# Side-chain replacements in a minibinder against a DUF2314 protein

The target is a bacterial DUF2314 domain-containing protein.

Target sequence: MSWTSLLSMRRAGLAAALIAFSPALLVGQAAPELAPNAPSDSPVQTTEKCIWTAMDRAMQPYIAQARATWPKARQRYLAGLPPRHSFFVTTLLVDDQDRREQVFIAVESIQDGRISGKIWNRVEVVRGYHLGDRYSFPESDLRDWLIAKPDGTEEGNVVGKFLDGYEPPRTCLTNTVSD

Starting binder sequence: NNTYNKGEFAESPTIEFILEYLEQQDPEEVKDLAEVIEELREVYENVGSLEELLELIQEAIEIAEDIGQPKFLIEFMKFIEWKILRQIAKNERR

The two are predicted to dock like this:
């Protein structure tokens, strides 16, 4: 199985996610309609311990920035975003072997201090979670938010923008060899 | 075109680290891998296509696995692959 096949599956998964779905109103509607520019990437993916630890540490100021702007973003979501705007957050999945993976959540509701939605990207590291699974978590576990707009632009995504230019430190190569 | 967006300076510290690590090994054992990584660096530095970058990093990972390079080095290559796939996906979003 080539990497090209994995990319094709991610594109197919994105296409499947464009199927319209109404929230559970007992009518059994398809999945919520998502913007054509909804994320199709993974927010972060690595199993290398040194890279993960260094990257997570480097993300912390940007996570803090995202959390500082979250109350206004939440209010905009609750007030109703324009048509074909999609609201995503990121959070950290942890499985029973303490593996960790940051994922996008396509937000469906925010209630009683909890964010609920569907896992939006293919889960590659943690076990027990899959693309499209419903997931609920406290707002305090939020790492980033973004609004994807139909013109191809986005608001927020400050952690994601940091990750675009991130390079692992040289010490990860040296320390990993020592370990 | 679908090119890798990079900052003002056209070098990748991660690619350079990989090449430095390979230079410490028997040249005959890592020849094919080193050649692919050198080409990856050249394409990266000359703002080559994302598709070409993806093909090269995927070939490098395959060779590295076949010749038994350490998991940590393969994970560095997979980190590069993830960055490339991420940029491709973001360009398709626009």
């Amino acid at each position: 199985m080539s990497w090209t096949s994995l990319l094709s599956m991610r594109r197919a998964g994105l296409a499947a996610a464009l199927i319209a779905f109404s929230p559970a109103l007992l009518v059994g509607q398809a999945a919520p309609e998502l913007a054509p520019n909804a994320p199709s990437d993974s927010p972060v993916q690595t199993t290398e311990k040194c890279i993960w630890t260094a990257m997570d540490r480097a993300m912390q100021p940007y996570i803090a920035q995202a959390r500082a702007t979250w109350p206004k973003a939440r209010q905009r979501y609750l007030a109703g975003l324009p048509p074909r705007h999609s609201f995503f957050v990121t959070t950290l999945l942890v499985d029973d072997q303490d593996r960790r993976e940051q994922v996008f959540i396509a937000v469906e509701s925010i209630q009683d201090g909890r964010i609920s939605g569907k896992i939006w990207n293919r889960v590659e590291v943690v076990r027990g979670y899959h693309l499209g699974d419903r997931y609920s978590f406290p707002e305090s576990d939020l790492r980033d938010w973004l609004i994807a707009k139909p013109d191809g632009t986005e608001e927020g995504n400050v952690v994601g923008k940091f990750l675009d230019g991130y390079e692992p430190p040289r010490t990860c190569l040296t320390n990993t060899v020592s370990d | 075109n679908n090119t890798y967006n990079k900052g003002e300076f056209a070098e990748s510290p991660t690619i350079e680290f990989i090449l430095e690590y390979l230079e410490q090994q028997d040249p005959e054992e890592v020849k094919d891998l080193a050649e692919v990584i050198e080409e990856l660096r050249e394409v990266y530095e000359n703002v080559g296509s994302l598709e070409e970058l993806l093909e090269l990093i995927q070939e490098a990972i395959e060779i590295a696995e076949d010749i038994g390079q350490p998991k940590f080095l393969i994970e560095f290559m997979k980190f590069i692959e993830w960055k490339i796939l991420r940029q491709i996906a973001k360009n398709e979003r626009r």

Every structure and binding outcome described here is a computational prediction, not a measurement.

## Step 1: E11I

Under E11I, the binder's predicted affinity rises above that of the starting design. E11 sits in a binder loop and has no lasting contact with the target. I11 only grazes target E167, but the backbone of nearby binder T14 gains a hydrogen bond to that residue. A branched, nonpolar side chain may help this stretch of the binder settle against the target. The variant becomes the reference, the best design so far, on which the next replacement is made and judged.

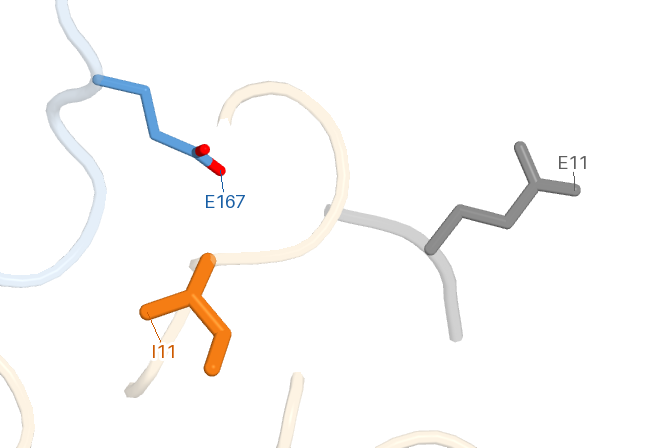
E11I beside target E167, with the old binder laid onto the new pose, the old side chain in gray, the new one in orange and the target residue in blue. Each close-up shows one of several predicted models, with close polar atoms joined by dashes; the discussion ignores those that don't recur across predictions.

## Step 2: K90Y

Following K90Y, the complex is predicted to be far less stable. In the reference, K90 on binder helix 4 forms a salt bridge with target D164. The variant cannot be placed reliably on the target, so the contacts of Y90 are unknown. Tyrosine has no positive charge to offer the aspartate, which may account for part of the loss. K90 stays.

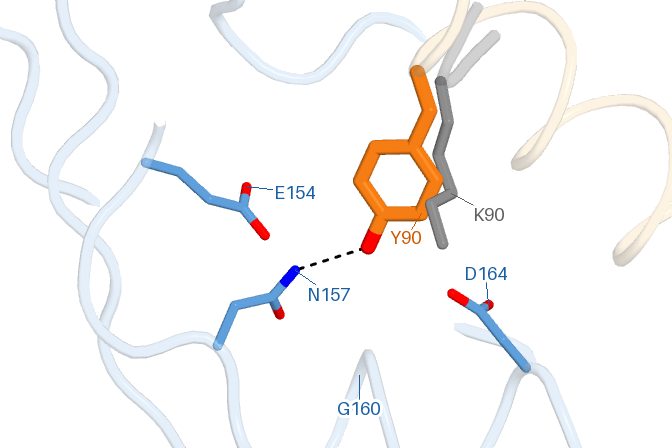
K90Y with target E154, N157, G160 and D164.

## Step 3: F17N

The F17N variant is expected to bind much more tightly than the reference. On binder helix 1, both the old phenylalanine and the new asparagine rest against target R170. Elsewhere, binder F72 trades its contacts with target T176 and V177 for T174, and binder F79 reaches target V44. A small polar side chain may be a better neighbor for the charged arginine, although the contacts do not explain so large a gain. F17N joins E11I in the reference.

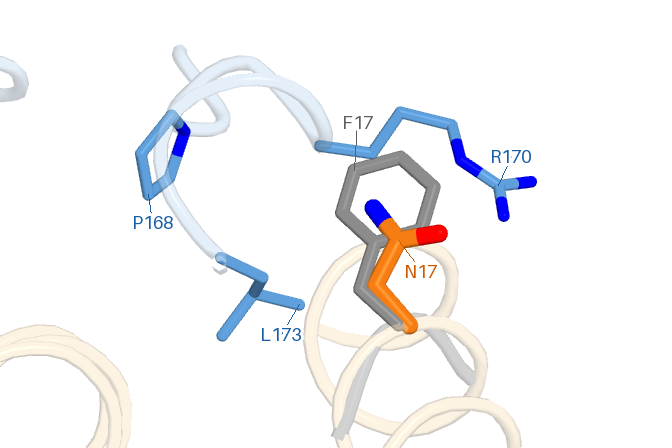
F17N with target P168, R170 and L173, the old binder laid onto the new pose.

## Step 4: A89L

The A89L change hurts predicted binding. A89, on binder helix 4, fits against target S40 and D41, whereas leucine only brushes S40. A larger side chain does not always make more contact, and this spot seems to suit alanine's methyl group better. The reference keeps A89.

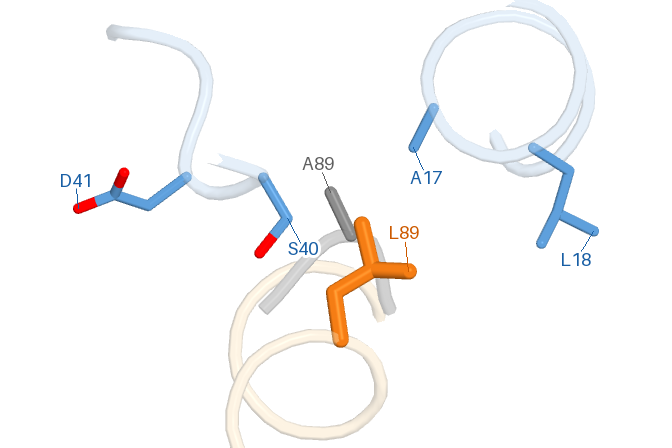
A89L with target A17, L18, S40 and D41.

## Step 5: K90R

Under K90R, the computed affinity moves downward. Arginine preserves this helix 4 position's salt bridge with target D164 and adds another with D41. Binder R93 also gains a hydrogen bond to the backbone of target N37, while binder W82 loses its packing against target L163.

The added polar contacts do not translate into a better design. Since tyrosine also fares poorly, the site may favor lysine's slim shape as well as its charge. K90 is retained.

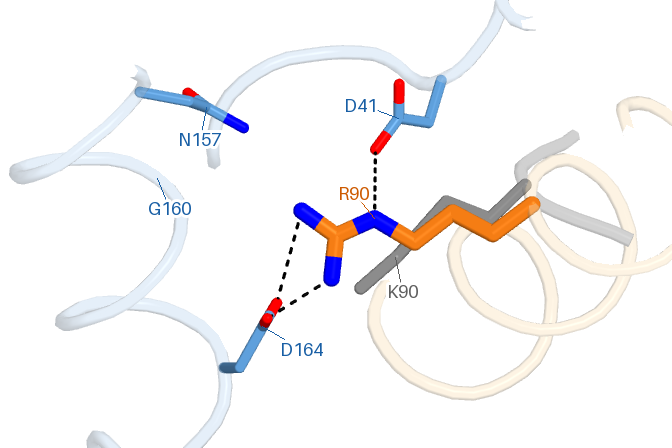
K90R with target D41, N157, G160 and D164.

## Step 6: F72R

Following F72R, the modelled complex is more stable. F72, on binder helix 4, lies against target E48, L173, T174 and N175. Arginine keeps the packing with L173, hydrogen bonds to its backbone and forms a salt bridge with target D179. Binder L73 now meets target L173 too, while binder F79 loses touch with target V44.

Arginine probably suits this mixed surface because its hydrocarbon stem can lie along a leucine while its charged tip reaches polar partners. F72R is carried forward with E11I and F17N.

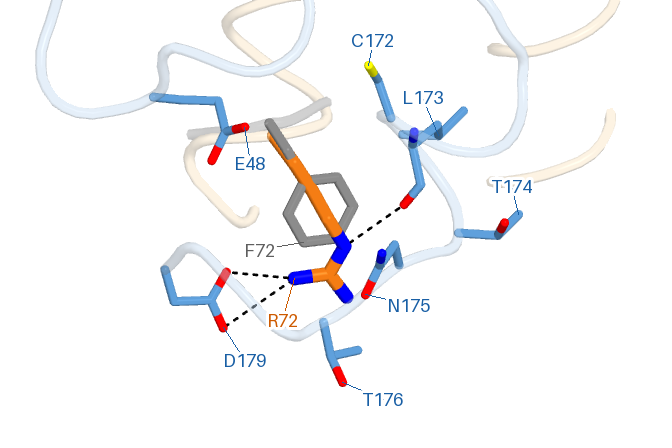
F72R with target E48, C172 through T176, and D179.

## Step 7: I11N

The I11N variant is predicted to bind less tightly than the reference. In the current reference, the backbone of binder I11 hydrogen bonds to target E167, but N11 makes only glancing contact there. Because the lost bond belongs to the backbone, the side chain's effect is probably indirect: isoleucine may hold the loop in a useful shape that neither asparagine nor the original glutamate favors. I11 stays.

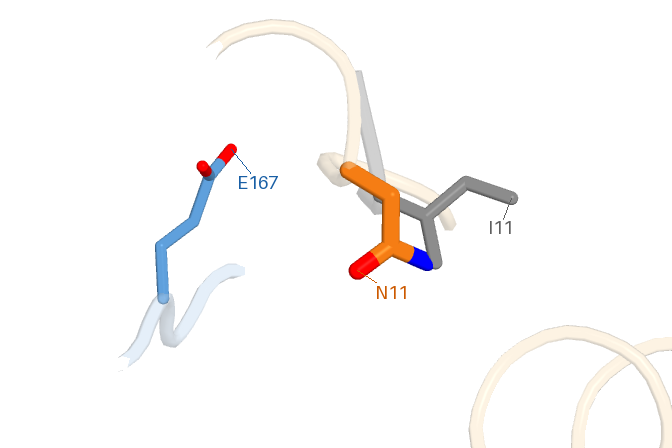
I11N beside target E167.

## Step 8: W82Y

The W82Y change is computed to weaken binding. W82, on binder helix 4, hydrogen bonds to the backbone of target S42 and leans on P43. Tyrosine keeps these interactions, adds a hydrogen bond to the P43 backbone and touches target V44, as does binder F79. The contacts alone do not explain the decline, and the reference keeps its tryptophan.

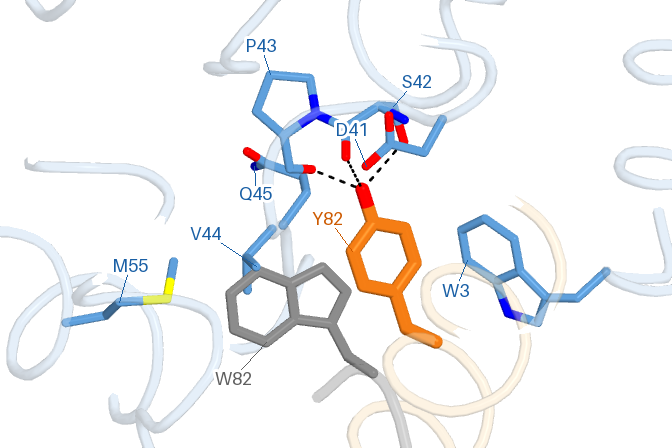
W82Y with target W3, D41 through Q45, and M55.

## Step 9: L73M

Under L73M, the predicted affinity falls. Leucine and methionine both pack against target L173 from binder helix 4, and the variant gains a salt bridge between binder K83 and target E167. No lost contact accounts for the result. One possibility is that compact, branched leucine fits its partner better than a longer, more flexible chain does. L73 is retained.

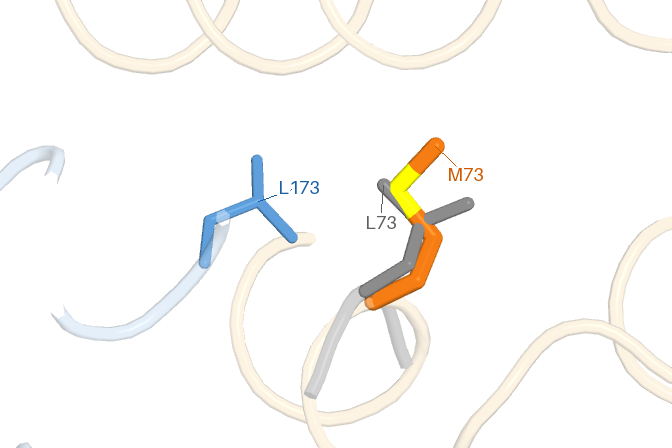
L73M beside target L173.

## Step 10: W82S

Following W82S, the complex is expected to be less stable. Serine gives up tryptophan's hydrogen bond to the target S42 backbone and its packing with P43, leaving a faint contact with Q45. Further along helix 4, binder R86 loses its hydrogen bond to the target G160 backbone and binder R93 loses its salt bridge with target E154, although binder F79 picks up target V44.

Together with W82Y, this suggests that the target loop prefers the size and shape of an indole ring to either hydroxyl-bearing alternative. W82 stays.

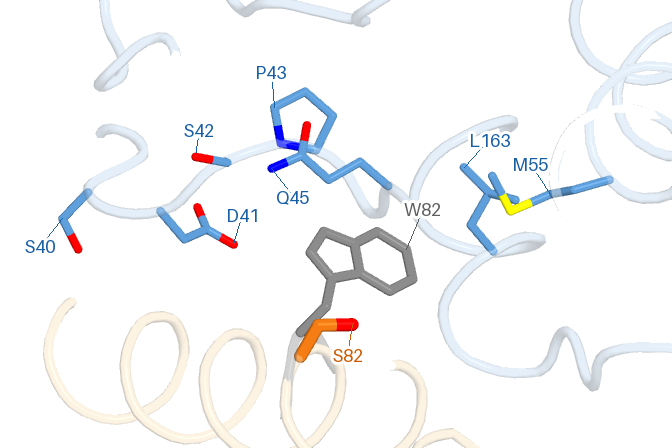
W82S with target S40 through P43, Q45, M55 and L163.

## Step 11: R86N

The R86N variant should, by prediction, hold the target less tightly than the reference. From binder helix 4, R86 forms salt bridges with target D41 and D164 and a hydrogen bond to the G160 backbone. Asparagine instead rests on D41 and hydrogen bonds to the target S42 backbone.

Binder K71 gains packing and a hydrogen bond with target T47, and binder K83 pairs with target E167. These gains apparently cannot replace a long, positive side chain between the aspartates. R86 is kept.

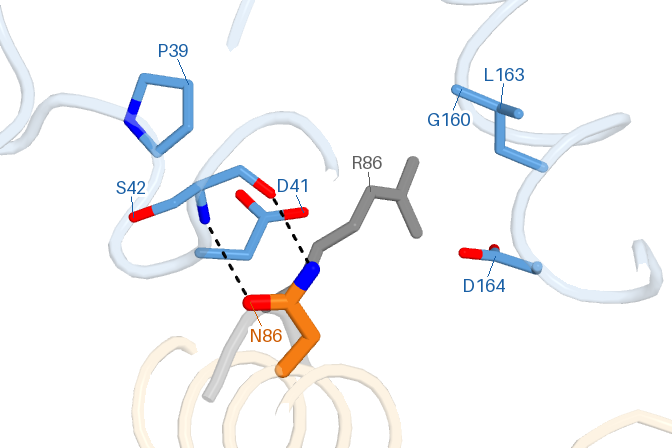
R86N with target P39, D41, S42, G160, L163 and D164.

## Step 12: F79V

The F79V change impairs modelled binding. F79 projects from binder helix 4 onto a largely nonpolar patch formed by target I51, M55, Y166, E167 and P168. Valine reaches only P168, and a new contact between binder K71 and target T47 does not make up the difference. Although hydrophobic, valine seems too short to cover the patch. The reference keeps F79.

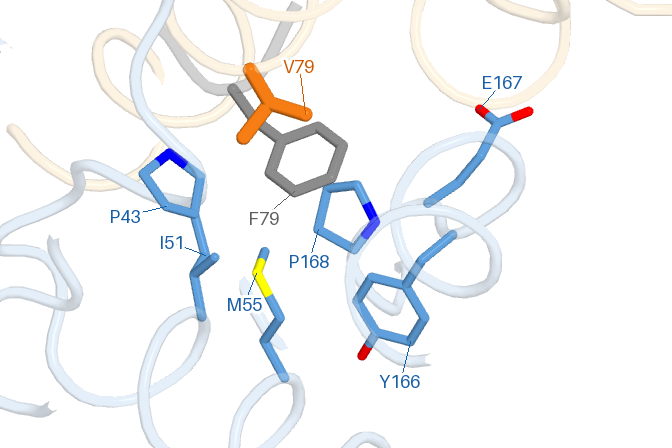
F79V with target P43, I51, M55, Y166, E167 and P168.

## Step 13: K83T

Under K83T, the computed affinity drops sharply. K83, on binder helix 4, donates hydrogen bonds to the backbone of target D164 and Y166, while threonine makes no persistent contact with the target. Backbone carbonyls are good partners for lysine's ammonium group, and threonine's hydroxyl probably sits too close to its own helix to reach them. K83 stays.

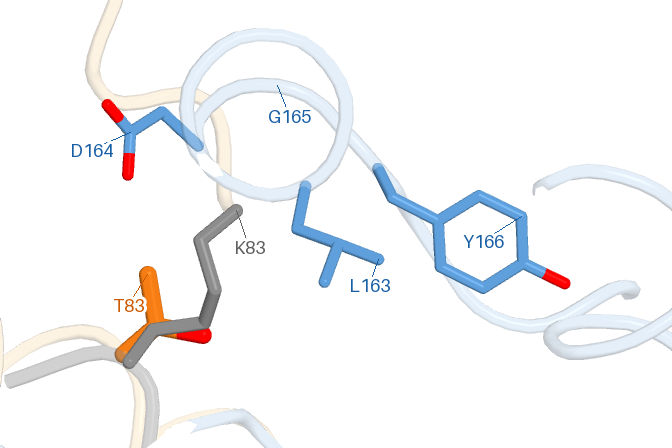
K83T with target L163, D164, G165 and Y166.

## Step 14: L73F

Following L73F, the predicted complex is much less stable. Like leucine, phenylalanine meets target L173, but the binder shifts on the target. Along helix 4, binder R72 loses its packing with target L173, binder W82 its hydrogen bond to the target S42 backbone, and binder R93 its salt bridge with target E154.

The bulky ring may fit only by displacing the helix, at a cost to distant contacts. As with methionine, being hydrophobic appears insufficient without leucine's shape. L73 is retained.

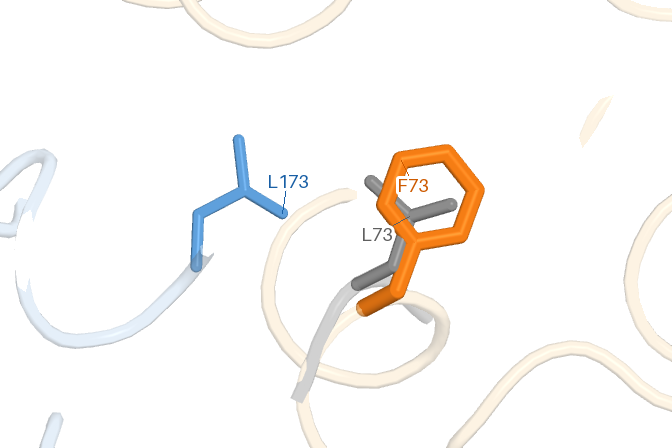
L73F beside target L173, with the old binder laid onto the new pose.

## Step 15: E75D

The E75D variant is expected to bind about as well as the reference. Both side chains lie against target E48 from binder helix 4. The shorter aspartate places its negative charge near that of E48, yet no clear penalty follows. With no clear gain either, the reference keeps E75.

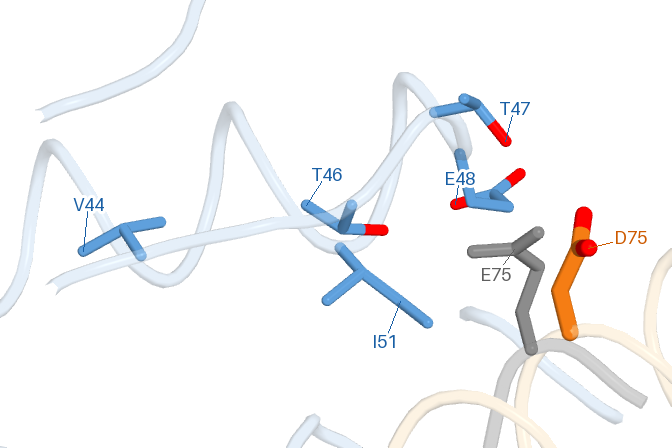
E75D with target V44, T46, T47, E48 and I51.

## Step 16: R86A

The R86A change is predicted to hurt binding. Alanine scarcely reaches target D41, and arginine's salt bridges with target D41 and D164 disappear along with its hydrogen bond to the G160 backbone. The binder shifts, gaining contacts from its E75, F79 and K83 to the target's T47 backbone, V44 and E167, respectively. As with asparagine, a short, neutral residue on this part of helix 4 seems unable to serve the acidic site. R86 stays.

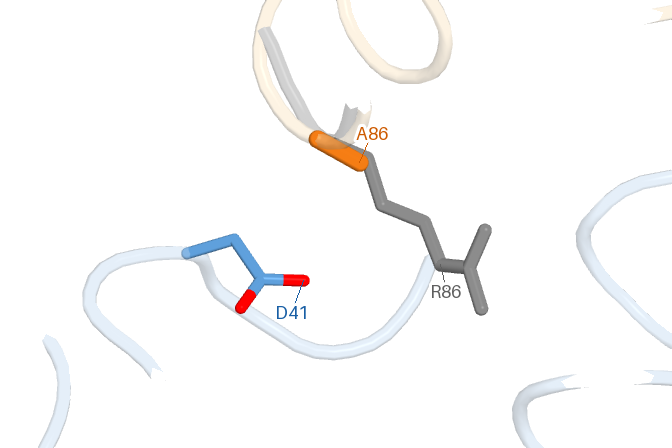
R86A beside target D41, with the old binder laid onto the new pose.

## The resulting design and what the target asks of a binder

The best design in the series is the reference set in step 6. It carries E11I, F17N and F72R, is predicted to bind far better than the starting design, and has a confidently modelled interface.

Final binder sequence: NNTYNKGEFAISPTIENILEYLEQQDPEEVKDLAEVIEELREVYENVGSLEELLELIQEAIEIAEDIGQPKRLIEFMKFIEWKILRQIAKNERR

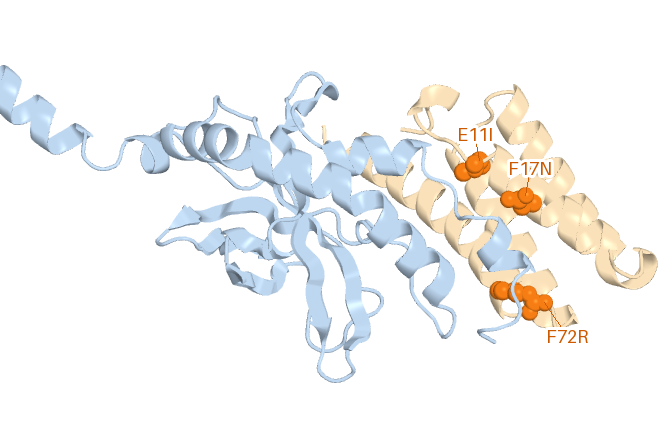
The whole final complex, with the target in pale blue, the binder in pale orange and the side chains that differ from the start as orange spheres.

The predictions favor a binder whose helix 4 offers long, positive side chains to the target's acidic groups and backbone carbonyls. Binder R72 pairs with target D179, binder R86 with target D41 and D164, and binder K90 with target D164, while binder K83 reaches the target backbone at D164 and Y166. Between these charges, the binder does best with a broad aromatic ring at F79, an indole at W82, leucine at L73 and a small side chain at A89. Either acidic residue serves at position 75.

Outside that helix, the predictions prefer isoleucine at binder position 11, near target E167, and asparagine over phenylalanine at position 17, against target R170. Binder T14, E20, F76 and R93 are among the other interface residues, but no step tests their preferences.

The replacements to avoid most are K83T, K90Y and L73F, which bring the largest predicted losses. The predictions also disfavor shortening binder F79, W82 or R86 and enlarging A89. Even the conservative K90R, W82Y and L73M fare worse despite gaining contacts, which suggests that this target is selective about side-chain shape as well as charge and hydrophobicity.